Side-chain replacements in a nanobody against toxin ParE1/3/4

The target is toxin ParE1/3/4 from Sphaerotilaceae: MSARQLDWRIQAVESLRVILEHIGEHNLDAAKELFGEICKRLKLVTDFPNLYRASERVEGLREIVVTANYVVPYRITPDAVQVVDIVHARRNWPDPSASALAS

The starting nanobody, numbered sequentially along its chain like the target: QVQLVETGGGLVQAGGSLRLSCVASGGTSSIYDMGWFRQAPGKERDFVAGIYIGIDYTYYQDSVKGRFTISRDNAKNTVYLQMNSLKPEDTAVYYCKADILGSSSSGDSGEVWGRGTLVTVSS

A model of the two together, with the target as the first chain:
């Protein structure tokens, strides 16, 4: 029985929208495939929140490696799995100039 | 099992408007993407508009941008296609499609199609 809901932080929605728009301008099928893979793994996390590794970068978060290019950091709360962001795997995350990623 | 039923097709004069509806039923929590495709006689089925479920991001074929709007009513499990400024070349059977998570143990995404609804735009 799944007890947790999926909760998208605004930053995560904005990041994913930019990624999907960029990919989709060149290959709509690739954009849809990426989104499907992200959703599939997030659905698993709502049932098995500890399925993916703990983040070595931000305490309290876990990370899904979707492809060689993308990582999905998330937080577990009693009621939800919170999608914190969608980041490119080679980017320096969290951005030192950005505040409050963990909030 | 997810099932899709389209309504709203019909005959309309060029320049007119129609709103199509696609009602999803069954295991709808597994749907991650919904959209509309169309097939004119003698042509392949072409993408029209889509929406990524969960983040509500809409996307369109270039030929319909500015004229067609896809939207979703989450409470009713319904996706709409508002078609404005219709042209004779928009005449086609319009199909609703849903992409489904986890319907296969192989990890492949499933897809479900509606039966289609005919839109005829007269000149």
């Amino acid at each position: 029985m799944s007890a947790r809901q999926l909760d998208w932080r605004i930053q995560a929605v904005e990041s994913l929208r930019v990624i999907l728009e960029h990919i989709g301008e060149h290959n709509l099928d690739a954009a849809k495939e990426l989104f499907g893979e992200i959703c599939k793994r997030l659905k698993l996390v709502t049932d098995f929140p500890n399925l993916y590794r703990a983040s070595e970068r931000v305490e309290g978060l876990r990370e899904i490696v979707v492809t060689a290019n993308y990582v999905v950091p998330y937080r577990i709360t009693p009621d939800a799995v919170q999608v914190v962001d969608i980041v490119h795997a080679r980017r320096n995350w969290p951005d030192p100039s950005a505040s409050a990623l963990a909030s | 099992q997810v099932q899709l039923v389209e309504t709203g097709g019909g005959l309309v004069q060029a320049g007119g408007s129609l709103r199509l509806s696609c009602v999803a039923s069954g295991g709808t929590s597994s749907i991650y993407d919904m959209g509309w495709f169309r097939q004119a006689p003698g042509k392949e089925r072409d993408f029209v508009a889509g929406i990524y479920i969960g983040i509500d991001y809409t996307y369109y074929q270039d030929s319909v941008k500015g004229r067609f709007t896809i939207s979703r009513d989450n409470a009713k499990n319904t996706v709409y296609l508002q078609m404005n400024s219709l042209k004779p070349e928009d005449t086609a059977v319009y199909y609703c499609k849903a992409d489904i998570l986890g319907s296969s143990s192989s990890g492949d995404s499933g897809e479900v199609w509606g039966r289609g609804t005919l839109v005829t735009v007269s000149s």

Every structure and outcome below is a computed prediction, and none has been confirmed by experiment.

1. Changing tyrosine 59 to methionine in the binder's CDR2 is expected to lower affinity sharply. Tyr59 rests against the target's Leu28. Methionine keeps that contact and also reaches target Lys32, so lost contacts do not explain the result. A flexible chain may be a poor substitute for a rigid ring here. The starting design remains the incumbent, the best design so far.

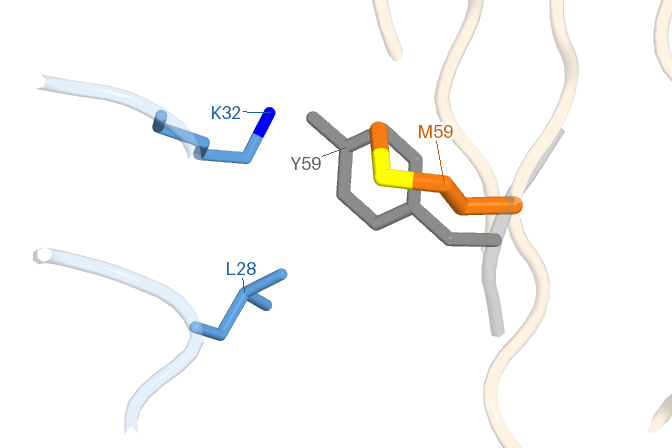
Tyrosine 59 to methionine beside target Leu28 and Lys32, with the old side chain gray, the new one orange and the target's residues blue. Each close-up shows one of several predicted models, with close polar atoms joined by dashes; a bond that most other predictions lack is treated as absent in the text.

2. A binder with tyrosine 57 changed to arginine is predicted to be a much weaker hit than the incumbent. This CDR2 tyrosine lies against Arg17 and Glu21 on a target helix, and the variant cannot be placed reliably on the target. Arginine might have paired with Glu21, but it also brings a positive charge toward Arg17, a plausible source of trouble.

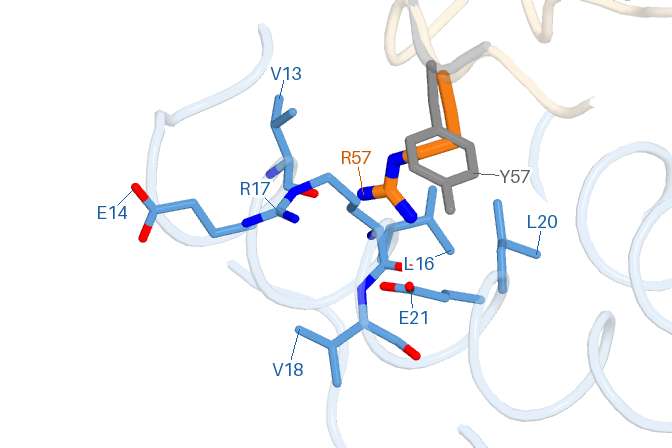
Tyrosine 57 to arginine, overlaid on the earlier pose, near target Arg17, Leu20 and Glu21.

3. The isoleucine 55 to phenylalanine variant looks like a worse binder than the incumbent in the prediction. Ile55, in CDR2, sits in a hydrophobic patch formed by the target's Trp8, Val13, Leu16 and Phe35. Phenylalanine keeps most of these neighbours but trades Trp8 for Arg17, suggesting that the broad ring fits the patch less well.

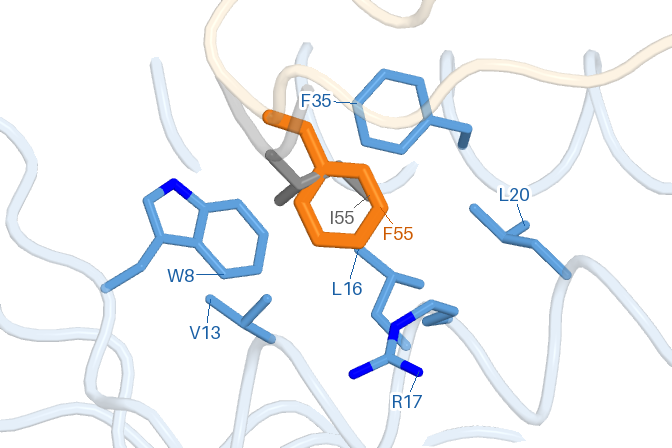
Isoleucine 55 to phenylalanine among target Trp8, Val13, Leu16, Arg17 and Phe35.

4. Changing tyrosine 52 to isoleucine and leucine 101 to phenylalanine is expected to reduce affinity greatly. In the incumbent, Tyr52 of CDR2 meets target Leu20, Lys32 and Phe35, while Leu101 of CDR3 meets target Cys39, Lys40 and Lys43. The variant has no dependable modelled pose. Two hydrophobic contact points are reshaped at once, so neither replacement can be blamed alone.

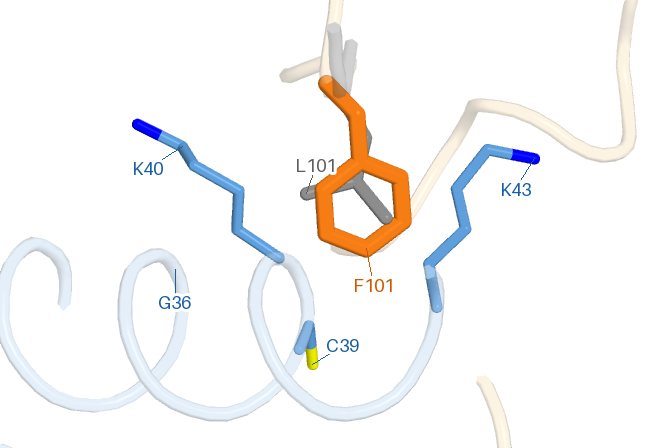
Leucine 101 to phenylalanine, overlaid on the earlier pose, near target Cys39, Lys40 and Lys43.

5. With isoleucine 55 changed to methionine, the binder is a far weaker predicted hit than the incumbent. Ile55's fit against target Trp8, Val13, Leu16 and Phe35 gives way to an uncertain binding position. Methionine is hydrophobic and similar in size, but unbranched and flexible, so the patch seems to need a particular shape as well as a nonpolar surface.

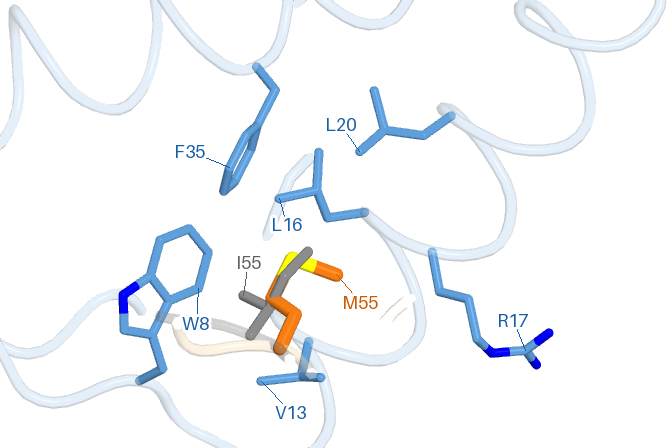
Isoleucine 55 to methionine near target Trp8, Val13, Leu16 and Phe35.

6. The variant combining lysine 97 to histidine with serine 109 to lysine, both in CDR3, looks like a better binder in the model. The binder's Lys97 sits close to the target's Lys32, putting positive charges side by side, whereas the mostly neutral histidine only grazes it. Position 109 has no consistent target contact before or after. Relief of repulsion is a reasonable explanation, although neither replacement is tested alone. Both are carried into the new incumbent.

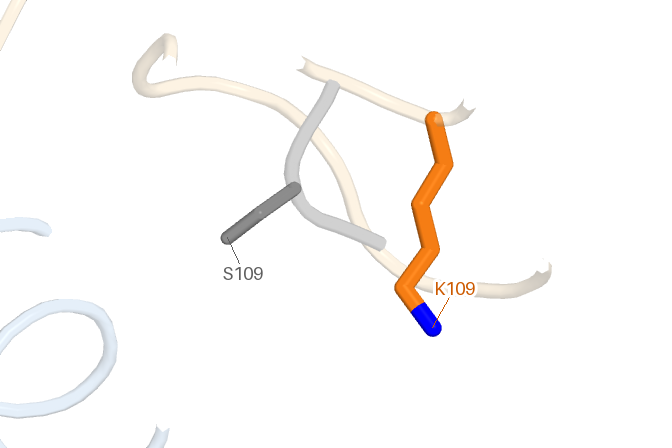
Serine 109 to lysine, with the old binder overlaid on the new pose and no target residue near enough to draw.

7. Changing tyrosine 57 to histidine is expected to raise affinity for the target. In the current incumbent, Tyr57 leans only on target Arg17. Histidine keeps that contact, reaches target Glu21 and forms a hydrogen bond with it. A compact polar ring can apparently serve the acid without the full positive charge that arginine brings toward Arg17. His57 joins the incumbent.

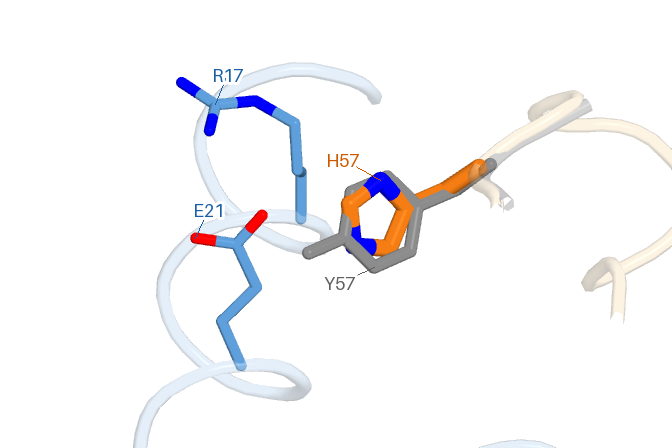
Tyrosine 57 to histidine beside target Arg17 and Glu21.

8. A binder with tyrosine 32 changed to phenylalanine, in CDR1, is predicted to be a hit comparable to the incumbent. Either ring lies against target Phe35, Gly36 and Cys39, and the binder's Leu101 now also touches Gly36. The ring seems to do the work, with little help from the hydroxyl. With no clear gain, Tyr32 stays.

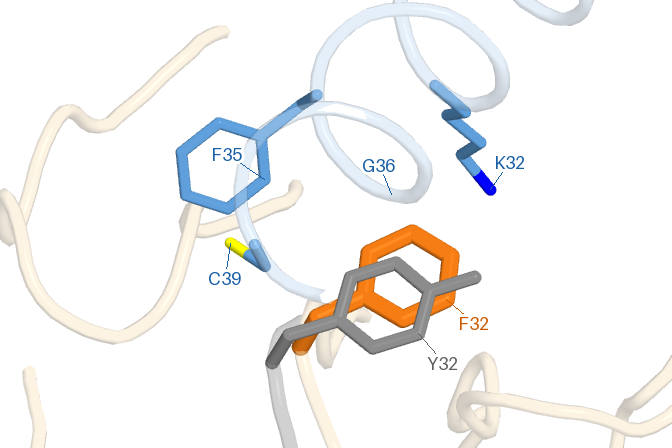
Tyrosine 32 to phenylalanine beside target Phe35, Gly36 and Cys39.

9. The isoleucine 55 to threonine variant looks, by prediction, like a much worse binder. No trustworthy pose emerges once Ile55 is gone from between target Trp8, Val13, Leu16 and Phe35. Threonine is branched like isoleucine, but shorter and polar. Together with phenylalanine and methionine, it suggests that size, shape and hydrophobicity all matter here.

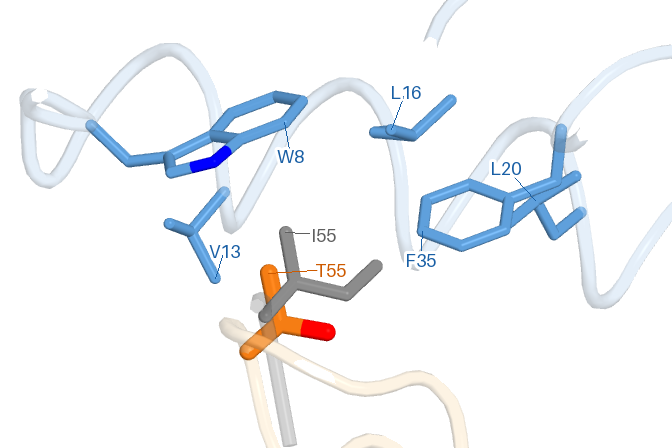
Isoleucine 55 to threonine, overlaid on the earlier pose, near target Trp8, Val13, Leu16 and Phe35.

10. Changing glycine 54 to alanine in CDR2 is expected to strengthen binding. Glycine hardly reaches the target's Trp8, a strand residue, while alanine's methyl group settles against it. Elsewhere, the binder's Ile55 gains contact with target Arg17, Tyr59 forms a hydrogen bond to target Lys32, and the Gly102 backbone forms one to target Lys43. The methyl probably fills a small gap and may steady the loop. Ala54 is carried forward.

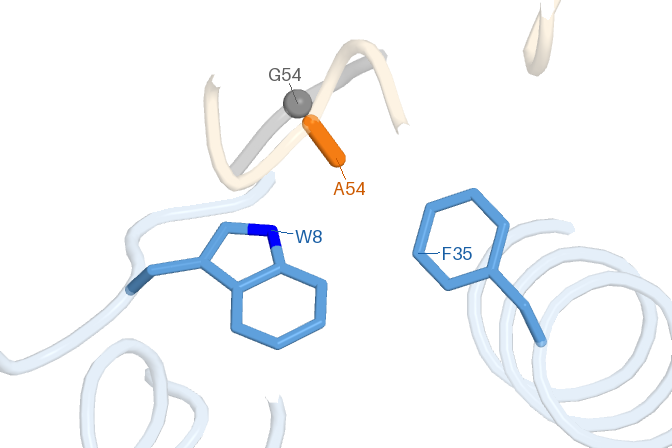
Glycine 54 to alanine beside target Trp8 and Phe35.

11. With tyrosine 52 changed to leucine and serine 106 to asparagine, the binder is a much weaker predicted hit. Leu52 keeps target Phe35 but loses Leu20 and Lys32. The binder's Ile55 also loses target Arg17, His57 draws back from target Glu21, and Tyr59 gives up its hydrogen bond. Position 106, in CDR3, only brushes target Lys40 either way, so the missing ring is the likelier cause, though it is not isolated.

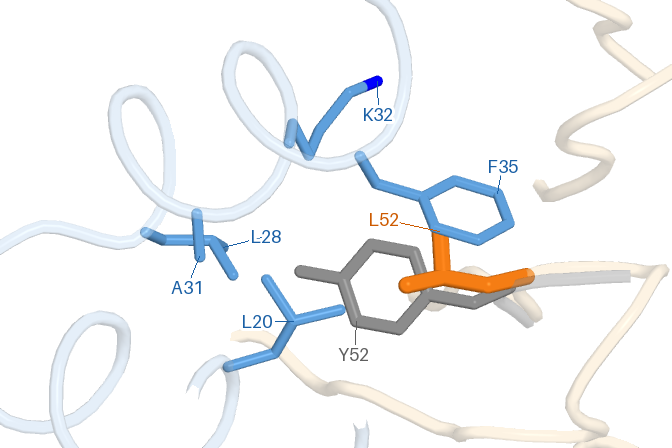
Tyrosine 52 to leucine near target Leu20, Lys32 and Phe35.

12. The glycine 102 to isoleucine variant, altered in CDR3, looks like neither a better nor a worse binder in the model. The backbone hydrogen bond to target Lys43 disappears, Ile102 finds no lasting partner, and the binder's Leu101 loses target Cys39. In return, the binder's Asp56 gains a backbone hydrogen bond to target Arg17, and its Lys109 moves away from the like charge of target Lys40. These shifts may cancel, and Gly102 stays.

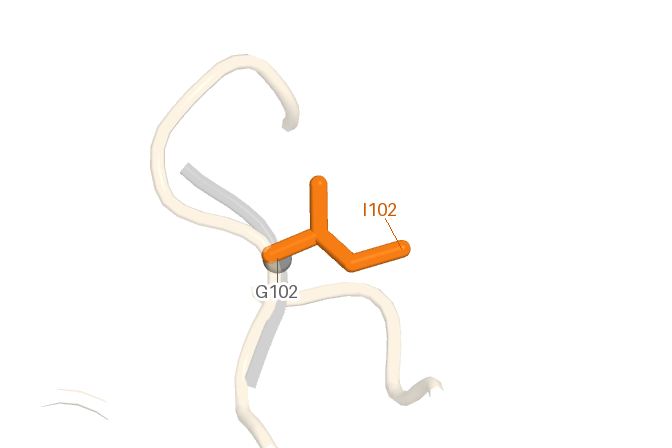
Glycine 102 to isoleucine, with no target residue near enough to draw.

13. Changing tyrosine 52 to threonine and serine 106 to glycine is expected to lower affinity steeply. Thr52 retains only target Phe35, and Gly106 merely skims target Lys40 and Leu44. The binder's His57 shifts from target Arg17 to Leu20, and the hydrogen bonds from Tyr59 and Gly102 vanish. Again the replacements are confounded, but a short side chain at 52 seems unable to span what tyrosine covers.

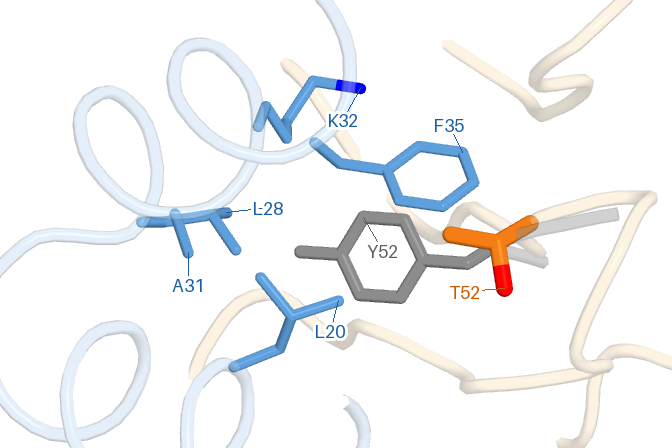
Tyrosine 52 to threonine near target Leu20, Lys32 and Phe35.

14. A binder with tyrosine 52 changed to asparagine and tyrosine 59 to phenylalanine is predicted to be a far weaker hit. Asn52 touches only target Phe35. Phe59, lacking a hydroxyl, cannot hydrogen bond to target Lys32 and lies instead against Leu20, Leu28 and Ala31. The binder's Asp33 gains contact with target Phe35, while Ile55 loses target Arg17. Either replacement could contribute, since both remove contacts with target Lys32.

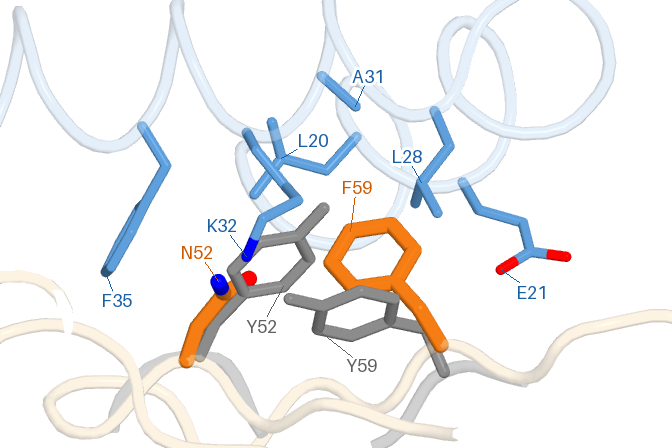
Tyrosine 52 to asparagine and tyrosine 59 to phenylalanine near target Leu20, Leu28, Ala31, Lys32 and Phe35.

15. The aspartate 33 to tyrosine variant looks like a worse binder in the prediction. Asp33, in CDR1, forms a salt bridge with target Lys32, and tyrosine can lie against that lysine but cannot balance its charge. The binder's Tyr59 also loses its hydrogen bond to the lysine, Tyr32 loses target Cys39 and Ile55 loses target Arg17. Charge pairing appears more useful here than added bulk.

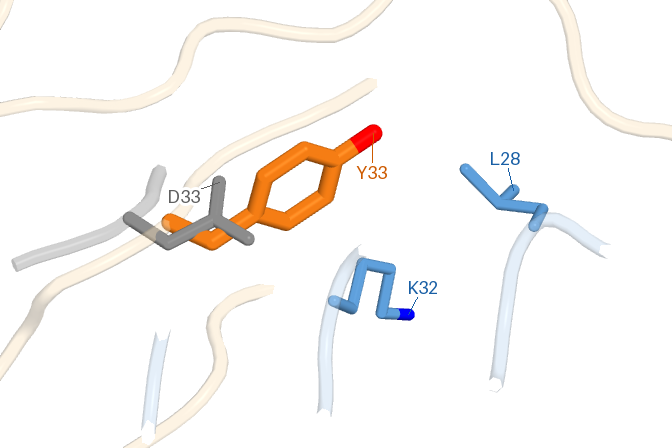
Aspartate 33 to tyrosine near target Leu28 and Lys32.

16. Changing alanine 54 to threonine is expected to weaken binding. Alanine sits snugly against target Trp8, whereas threonine makes only glancing contact with Trp8, Phe35 and Cys39. A branched, polar side chain probably suits this small hydrophobic space less well than a methyl group does.

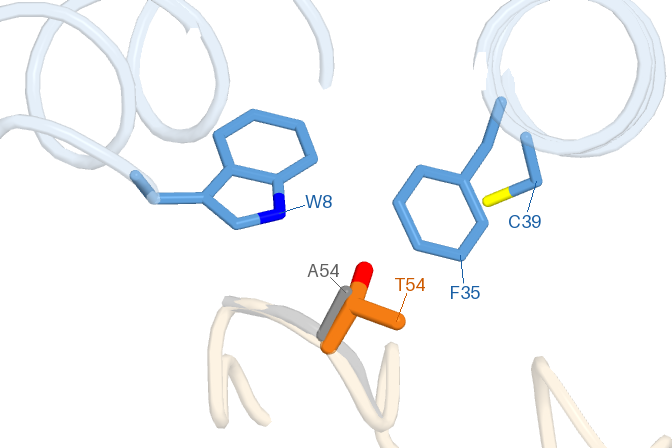
Alanine 54 to threonine near target Trp8, Phe35 and Cys39.

17. With alanine 54 changed to leucine and tyrosine 59 to phenylalanine, the binder is a weaker predicted hit than the incumbent. Leu54 keeps target Trp8 and adds Cys39. Phe59 keeps target Leu28 but loses its contact and hydrogen bond with Lys32, and the binder's Gly102 loses its bond to target Lys43. The cost could come from bulk at 54, the missing hydroxyl at 59, or both.

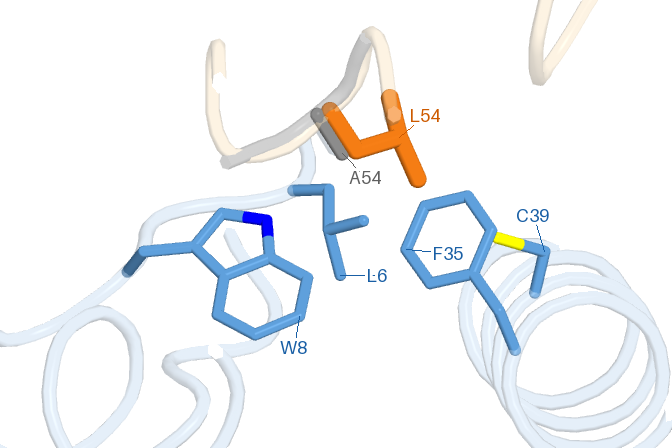
Alanine 54 to leucine near target Leu6, Trp8, Phe35 and Cys39.

18. The leucine 101 to glutamine variant looks like a poorer binder in the model. Leucine spans target Cys39, Lys40 and Lys43, but glutamine keeps only Lys40. The hydrogen bonds from the binder's Tyr59 and Gly102 go too, as does a salt bridge that its Lys109 makes with target Glu33 in the incumbent. Lysines have long nonpolar stems, which may explain why leucine suits this charged stretch of helix.

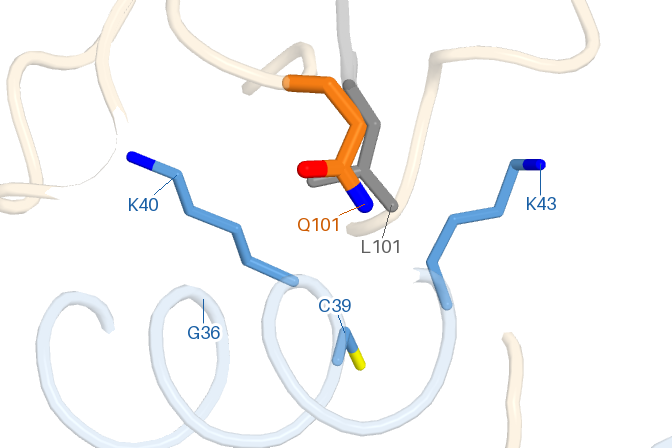
Leucine 101 to glutamine near target Cys39, Lys40 and Lys43.

The best design overall is the incumbent from trial 10, which carries Ala54, His57, His97 and Lys109 and is predicted to bind far better than the starting nanobody.

Its sequence is: QVQLVETGGGLVQAGGSLRLSCVASGGTSSIYDMGWFRQAPGKERDFVAGIYIAIDHTYYQDSVKGRFTISRDNAKNTVYLQMNSLKPEDTAVYYCHADILGSSSSGDKGEVWGRGTLVTVSS

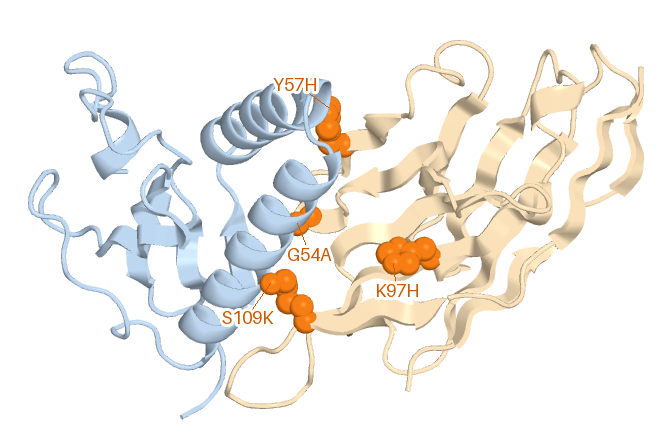
The whole final complex, with the target pale blue, the binder pale orange and the side chains that differ from the start as orange spheres.

The predictions favor a binder that fits the target's hydrophobic surface closely, chiefly through CDR2. That means isoleucine at 55 against target Trp8, Val13, Leu16 and Phe35, with a small alanine at 54 beside Trp8. They also favor keeping tyrosine at 52 across target Leu20, Lys32 and Phe35, although it is only ever replaced alongside another residue. An aromatic ring at binder position 32, tyrosine or phenylalanine, covers target Phe35, Gly36 and Cys39. Leucine at 101 extends the interface to target Lys43, and framework Phe47, never varied, rests on target Leu28.

Among the polar contacts, the predictions favor surrounding target Lys32 with the binder's Asp33 and Asp99 and the hydroxyl of Tyr59, and offering histidine at 57 to target Glu21. His97 and Lys109 are favored as a pair, removing a positive charge near target Lys32 and, in the final model, adding salt bridges to target Glu33 and Glu37. The changes to avoid are positive charge near target Arg17 and probably Lys32, loss of the acid at 33, loss of the rings at 52 or 59, a polar residue at 101, anything larger than alanine at 54, and even similar-looking substitutes for Ile55.